Changing a nanobody against Helicobacter YbeD

The target is the proposed lipoate regulatory protein YbeD from Helicobacter.

Target sequence: MDSNKPQITYPTLWEYRLITDDPRALLEQLPQILGRQDYKADLNHMSTHGKYTSLQLCLEVQSQEERDRLFSALSTHAFVKWVL

Starting nanobody, numbered sequentially along the chain: EVQLVESGGGLVQPGGSLTLSCAASGFTTPPKAFAWYRQAPGKKRELVAGIIGADIFEYMDSVKGRFTISRDNAKNSVYLQMNSLRAEDTAVYYCATTRDPSSKYFDVWGQGTLVTVSS

This is the structural model for those sequences.
């Protein structure tokens, strides 16, 4: 997203989509991963096999620095298989 | 150097259909995952659909049943079939993939293709 890229005005609501095979454990860890509790998290089932669960995580971020920090914390966590 | 080039955007009436294409090149190993994202002016980028491997699909709720992501590994391409289009689907659509097969997130992006749904 390099040429003609959109600007983001902060603060803004930001959504992360997480793929996990242990959704309850991920939900329990979210406050530690994010360092906060003021977020909304919803679980959805994925595919006909049901092996993985999609978690929709929405929260207000104050800056690109915060957005990138949260992304890094989520994408490196053992219970997160993919960040969409 | 991995490169993604989107195509297929355009102006369409509500209720219409479009197929977006994303051609991928420069891979040393076939990408594990692809996704389509979209961004309307002044709005945040949002996931539309994702495909991981052969059998993991994810769609945002507002497009379930209307949009279908698919891939053709022989052509190194990924597609987004968009049916029953609505005005709120108006956005620039971006294709995304991973450079490194061990990655858990998307770090290669295309330039985007504009979809306008207007009567």
């Amino acid at each position: 997203m390099d040429s003609n890229k959109p600007q983001i005005t902060y603060p803004t609501l930001w959504e992360y989509r997480l793929i996990t095979d242990d959704p309850r454990a991920l939900l329990e860890q979210l406050p530690q991963i994010l360092g906060r509790q003021d977020y909304k998290a919803d679980l959805n089932h994925m595919s006909t096999h049901g092996k993985y669960t999609s978690l929709q995580l929405c929260l207000e971020v104050q800056s690109q620095e915060e957005r990138d920090r949260l992304f890094s914390a989520l994408s490196t966590h053992a219970f997160v298989k993919w960040v969409l | 150097e991995v490169q993604l080039v989107e195509s297929g955007g355009g102006l369409v009436q509500p209720g219409g259909s479009l197929t977006l294409s994303c051609a991928a090149s420069g891979f040393t190993t076939p990408p594990k995952a692809f996704a389509w994202y979209r961004q309307a002016p002044g709005k945040k980028r949002e996931l539309v659909a994702g495909i991981i491997g052969a059998d993991i699909f994810e769609y945002m709720d507002s497009v379930k049943g209307r949009f279908t992501i698919s891939r053709d590994n022989a052509k190194n391409s990924v597609y987004l079939q968009m049916n029953s289009l609505r005005a709120e689907d108006t956005a620039v659509y971006y294709c995304a993939t991973t450079r490194d097969p061990s990655s858990k997130y998307f770090d290669v992006w295309g330039q985007g293709t504009l979809v306008t749904v207007s009567s």

All structures and binding outcomes here are computed predictions, with no experiment behind them.

Q: Is F106→W, in the binder's CDR3, likely to harm binding?

A: Yes, it is predicted to be very harmful. F106 rests against target L84, and with tryptophan the binder has no reliable placement. The larger ring may not fit there. The starting design remains the incumbent, our best so far.

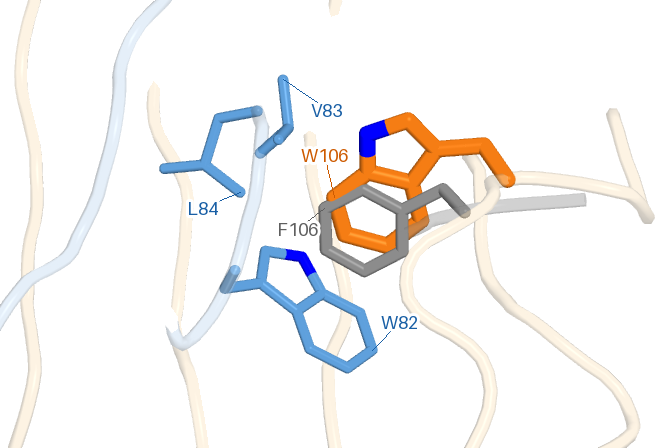
F106→W with target W82, V83 and L84, showing the old side chain in gray, the new in orange and target residues in blue. Only one of the repeated predictions is pictured each time, with dashes for its possible hydrogen bonds; the text goes by what most predictions agree on, which may be fewer bonds.

Q: Would S103→Y, in CDR3, compromise the binder's hold?

A: Unlikely; the predicted hold is about the same. Serine and tyrosine both only graze target W82, so the ring seems to find little to do. Binder D55 picks up a contact with target H49, but the incumbent stays.

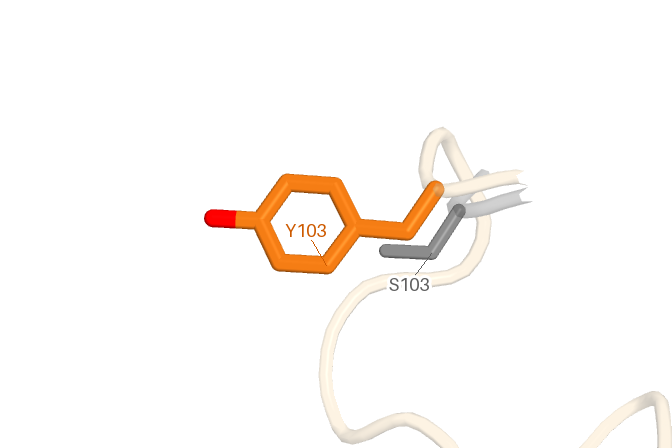
S103→Y, with no target residue near enough to draw.

Q: Is the CDR3 variant T98→S better, worse or the same for binding?

A: About the same, by prediction. Either residue just brushes target W82, suggesting that threonine's extra methyl matters little here. We keep the incumbent.

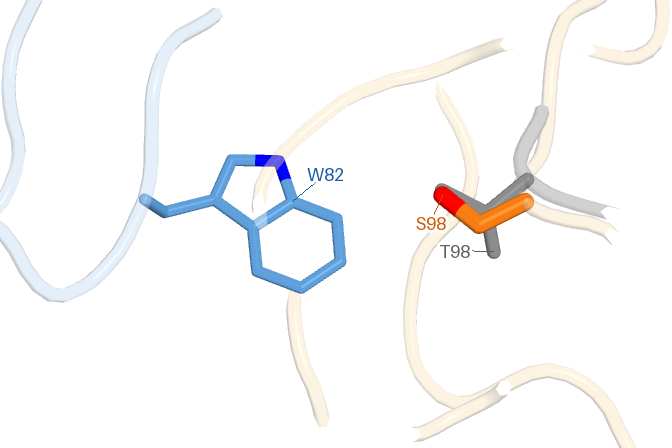
T98→S beside target W82.

Q: Is A33→K + F57→S + Y59→D likely to be harmful?

A: Yes, predicted binding falls sharply. In the incumbent, CDR1's A33 sits against target W82, while in CDR2, F57 skims target M46 and S47 and the Y59 backbone hydrogen-bonds to target R17. The variant cannot be placed with confidence. A long, charged lysine might crowd W82, but we cannot separate the changes.

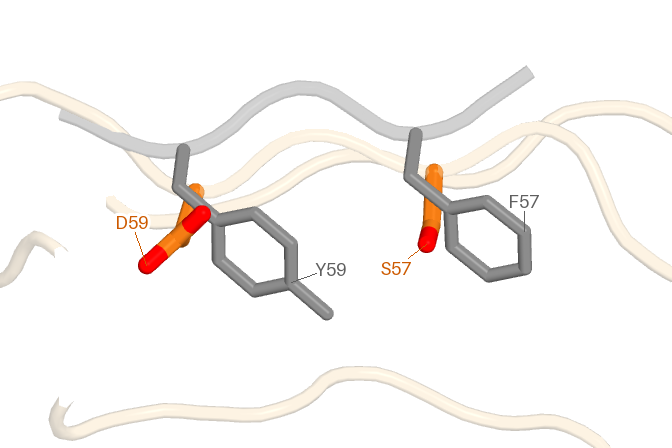
F57→S + Y59→D, with the variant laid onto the incumbent's pose.

Q: Would K32→M + D55→T + Y105→V, one change in each CDR, loosen the hold?

A: Yes, a weaker hold is expected. Binder K32 lies against target W82, D55 lightly touches target S47 and H49, and Y105 meets target F71. No dependable arrangement emerges for the variant. Losing the aromatic pairing with F71 is one possible cause.

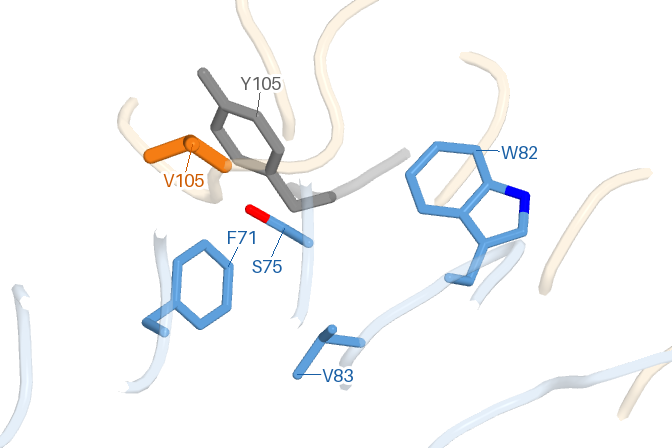
Y105→V with target F71, S75, W82 and V83.

Q: How does I52→F + F57→N + F106→Y compare with the incumbent?

A: It is predicted to bind worse. CDR2's I52 and CDR3's F106 contact target W82 and L84 respectively, while binder F57 is peripheral. The variant's position is uncertain, so we can only suspect that enlarging both residues overfills this hydrophobic patch.

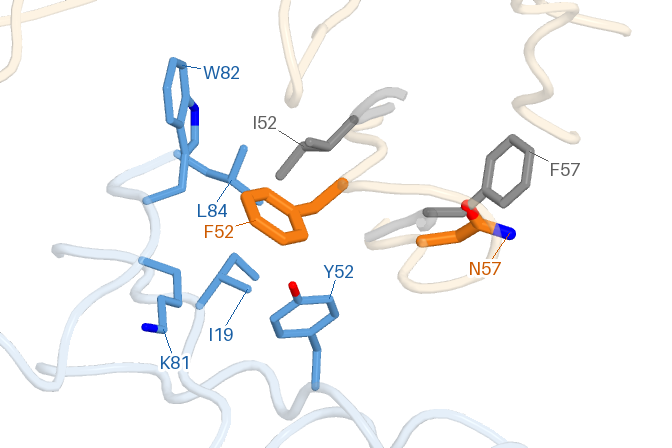
I52→F + F57→N with target I19, Y52, K81, W82 and L84.

Q: Is Y105→R likely to hurt binding?

A: Yes, the prediction is worse. The tyrosine leans on F71 in a target helix, and with arginine no convincing complex forms. A flexible, charged side chain is presumably a poorer partner for that nonpolar ring.

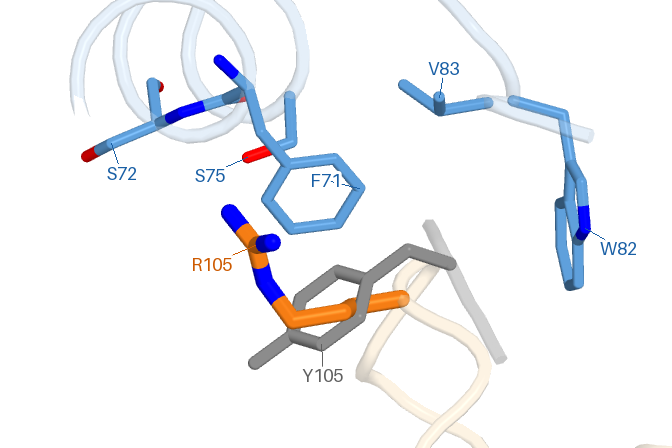
Y105→R laid onto the incumbent's pose, with target F71, S72, S75, W82 and V83.

Q: Would E58→V, in CDR2, compromise the hold?

A: Unlikely; the hold is predicted to tighten. Glutamate forms a salt bridge with target R17, hydrogen-bonds to S54 and touches L84. Valine trades these for packing against target I19, M46 and T48, and the binder shifts. Its Y59 now pairs backbone to backbone with target S47, and its L47 and F57 reach target M46 and H49, while its K44 and F106 leave target W14 and L84. A compact nonpolar residue apparently lets CDR2 settle along this target loop, outweighing the salt bridge. This variant becomes the incumbent.

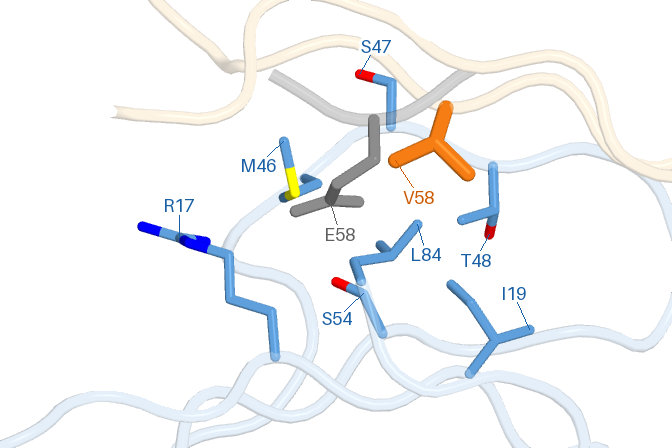
E58→V with target R17, I19, M46, S47, T48, S54 and L84.

Q: Is Y105→V alone better, worse or the same as this new incumbent?

A: Worse, as computed. Valine still touches target F71, but neighbouring binder F106 loses target W82. New contacts from binder M60 and D61 to target M46 and H45 do not compensate. Merely reaching F71 seems insufficient; tyrosine's broad ring may also help position CDR3.

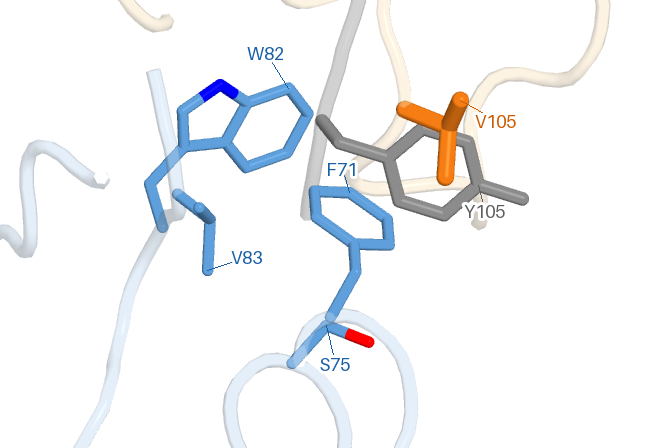
Y105→V near target F71, S75, W82 and V83.

Q: Is T98→V + Y105→E + F106→L, all in CDR3, likely to be harmful?

A: Yes, weaker binding is predicted. Position 98 loses the contact it now has with target W82, E105 stays against F71, and position 106 moves from W82 to L84. The binder shifts, gaining framework contacts with target P6 and R17, but its K104 loses hydrogen bonds to the backbone of target H77 and V83. That disturbance may explain the decline.

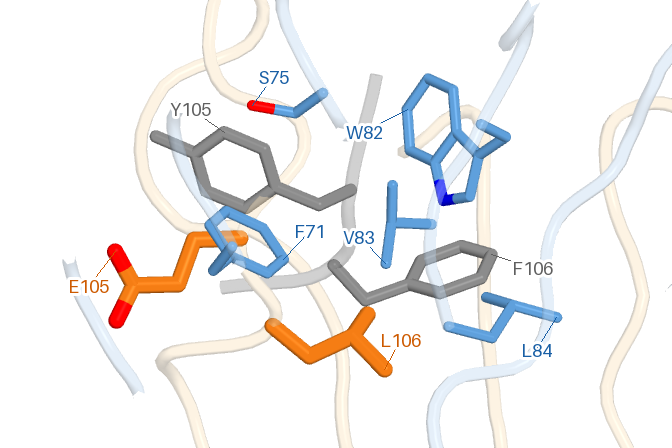
Y105→E + F106→L with target F71, S75, W82, V83 and L84.

Q: Would A33→N + I52→F + F57→L weaken the grip?

A: Yes, the modelled grip weakens. Positions 33 and 52 keep touching target W82, and F52 adds L84, but L57 gives up target H49. Binder K32 also loses W82, and binder V58 loses target I19 and T48. Extra bulk around W82 may push neighbouring residues away.

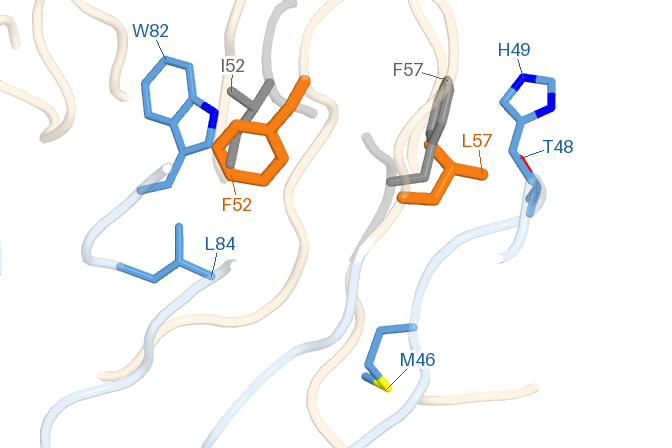
F57→L + I52→F with target M46, T48, H49, W82 and L84.

Q: Where does I56→V + T98→L + K104→E stand against the incumbent?

A: Its predicted binding is far worse. In the incumbent, CDR2's I56 contacts target I19 and Y52, and T98 contacts W82. CDR3's K104 lies along target K81 and W82, hydrogen-bonds to the backbone of H77 and V80, and pairs its own backbone with V83. The variant has no trustworthy placement. Glutamate's side chain cannot donate bonds to backbone carbonyls as lysine's does, making it a plausible, unproven culprit.

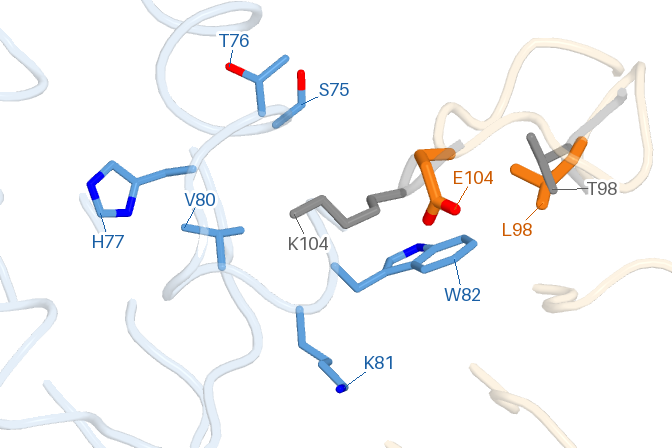
K104→E + T98→L laid onto the incumbent's pose, with target S75, T76, H77, V80, K81 and W82.

Q: Is I52→L + I56→L + S103→L likely to harm binding?

A: No, it is predicted to help. L52 keeps isoleucine's contact with target W82, adds a backbone hydrogen bond to it and reaches L84, which binder F106 also regains. L56 keeps target Y52 but leaves I19, and L103 only grazes W82, as serine does. Binder V58 and K104 lose target I19 and W82 respectively. Leucine's different branching at 52 may suit the patch better, though no variant isolates it. All three changes enter the incumbent.

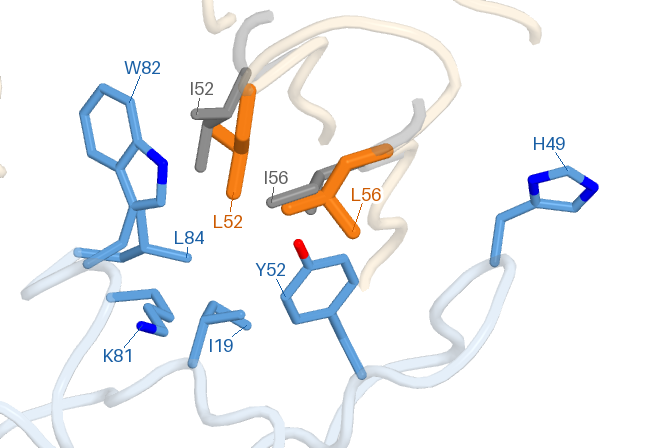
I56→L + I52→L with target I19, H49, Y52, K81, W82 and L84.

Q: Would V58→Y + Y59→F + F106→V compromise the hold?

A: Yes, severely, according to the prediction. Binder V58 sits against target T48, Y59 bonds to S47 through its backbone, and F106 spans target W82 and L84. The variant finds no clear seat. Phenylalanine could make the same backbone bond, so suspicion falls more on excess bulk at 58 or too little at 106.

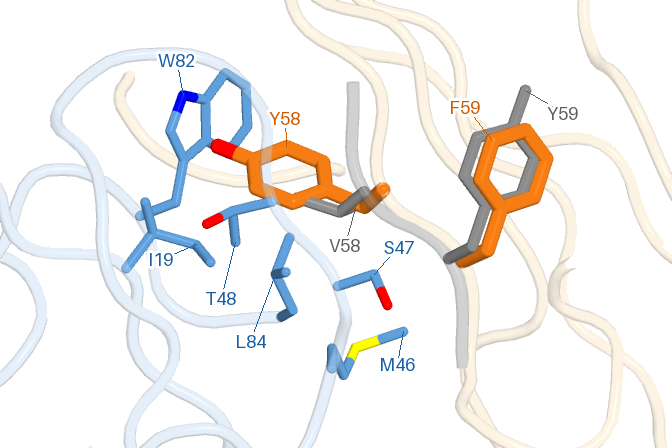
V58→Y + Y59→F laid onto the incumbent's pose, with target I19, M46, S47, T48, W82 and L84.

Q: Is D55→N + Y59→L + K104→I better, worse or the same?

A: Far worse, by prediction. N55 loses the backbone hydrogen bond that D55 makes with target H49, while L59 preserves the one with S47. I104 forfeits lysine's bonds to target H77, V80 and V83 and merely brushes F71. The binder shifts, and new contacts from its R45 and L56 come with losses at K32, L52 and T98. Removing the lysine anchor again looks like the main cost.

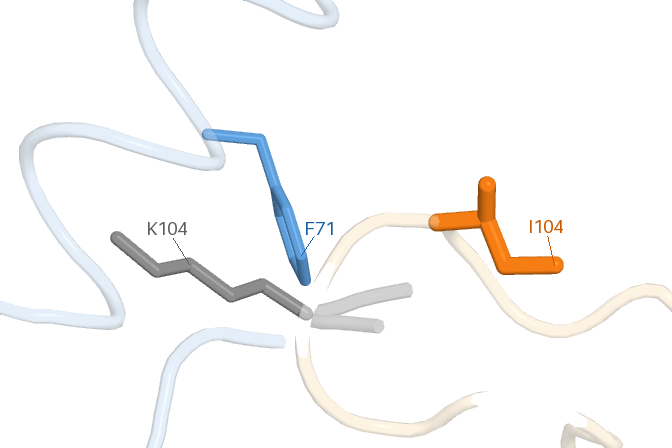
K104→I near target F71, with the old binder laid onto the new pose.

Q: Is L52→I + T98→W + Y105→K likely to do harm?

A: Yes, a large loss of binding is predicted. All three keep their packing partners among target W82, L84 and F71, but position 52 loses its backbone bond to W82. The binder moves, breaking hydrogen bonds from its K104 to target H77 and V80 and from its D61 to target S47. Changes around the lysine can apparently dislodge it.

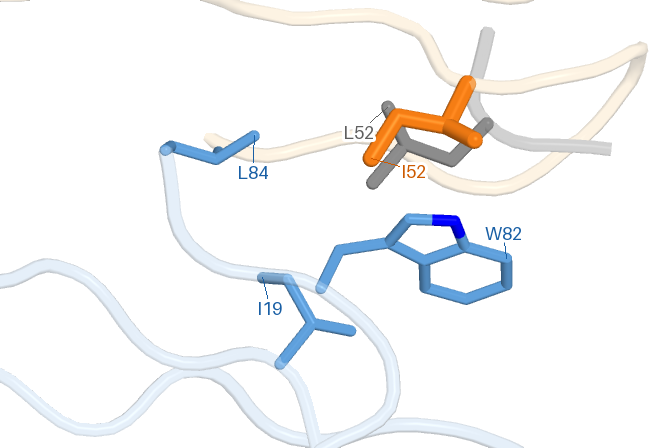
L52→I with target I19, W82 and L84.

Q: Would L52→V + D55→N + T98→L loosen the hold?

A: Yes, the expected hold is much weaker. V52 still touches target W82 but loses the backbone bond and L84. N55 remains bonded to target H49, while L98 scarcely reaches W82. Binder A33, V58 and D61 also lose contacts with target W82, T48 and S47 respectively. Valine may be too short to span the patch, though the blame could be shared.

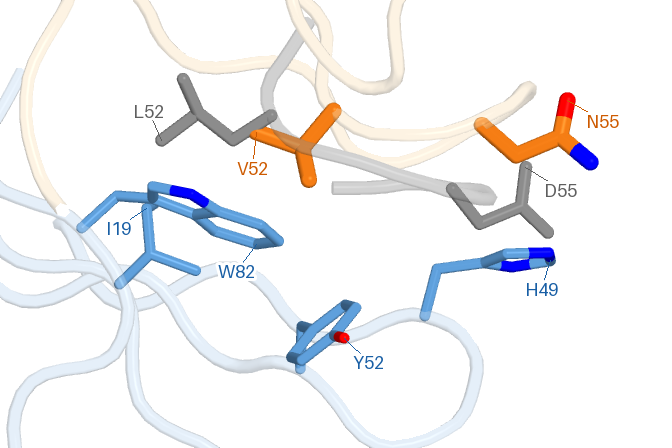
L52→V + D55→N with target I19, H49, Y52 and W82, the old binder laid onto the new pose.

Q: Is G53→S + A54→P + T98→N better, worse or the same as the incumbent?

A: Better, as predicted. CDR2 positions 53 and 54 make no lasting target contact before or after, and N98 touches target W82 less than threonine does. Binder K32 loses W82, and binder D61 loses its bonds to target S47. The contacts do not explain the gain. Replacing glycine and introducing proline might stiffen CDR2 in a useful shape, but that is conjecture. All three changes are kept.

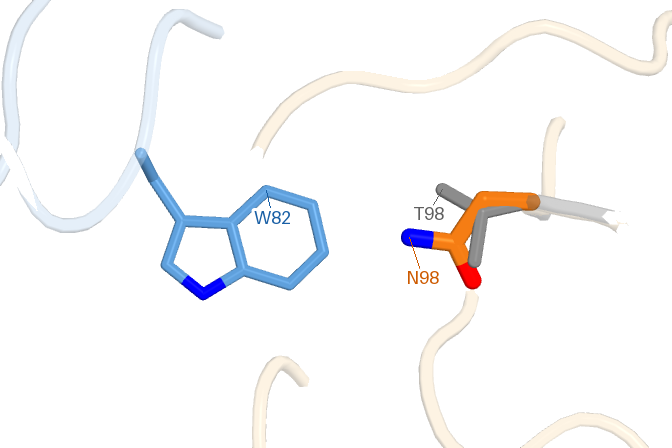
T98→N beside target W82.

This variant is the best overall, carrying I52→L + G53→S + A54→P + I56→L + E58→V + T98→N + S103→L. It is predicted to bind far better than the starting design, with moderate confidence in the modelled interface.

Final sequence: EVQLVESGGGLVQPGGSLTLSCAASGFTTPPKAFAWYRQAPGKKRELVAGILSPDLFVYMDSVKGRFTISRDNAKNSVYLQMNSLRAEDTAVYYCATNRDPSLKYFDVWGQGTLVTVSS

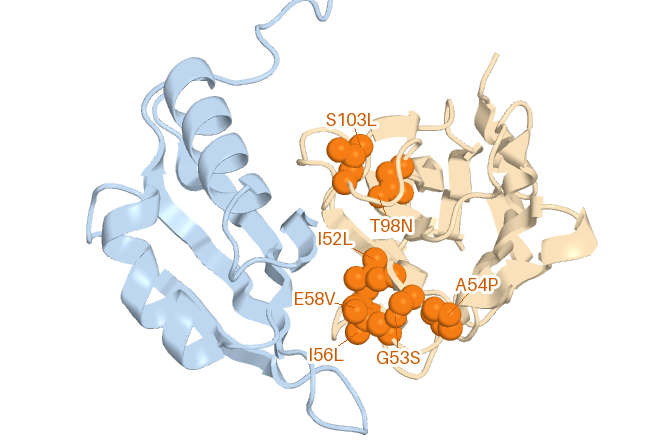
The final complex, with the target pale blue, the binder pale orange and side chains that differ from the start as orange spheres.

So what does this target want? The predictions favor well-fitted hydrophobic cover for its strand residues W82 and L84, supplied by binder A33, L52 and F106, with framework Y37 and L47. Leucine at 52 and phenylalanine at 106 fare best, and tryptophan at 106 is damaging on its own.

In CDR3, they favor lysine at 104, bonded to the target backbone at H77, V80 and V83, although it is only ever replaced alongside other changes. Beside it they prefer tyrosine at 105, against target F71 and S75. In CDR2, they favor an aliphatic residue at 56 against target Y52, and a small nonpolar one at 58 against target M46, even at the price of a salt bridge.

The predictions argue against valine or charged residues at 105, against resizing 106 and, more tentatively, against hydrophobic residues at 98, where small polar ones are tolerated. They also warn against changes that keep their own contacts while pulling binder K104 away from the target backbone.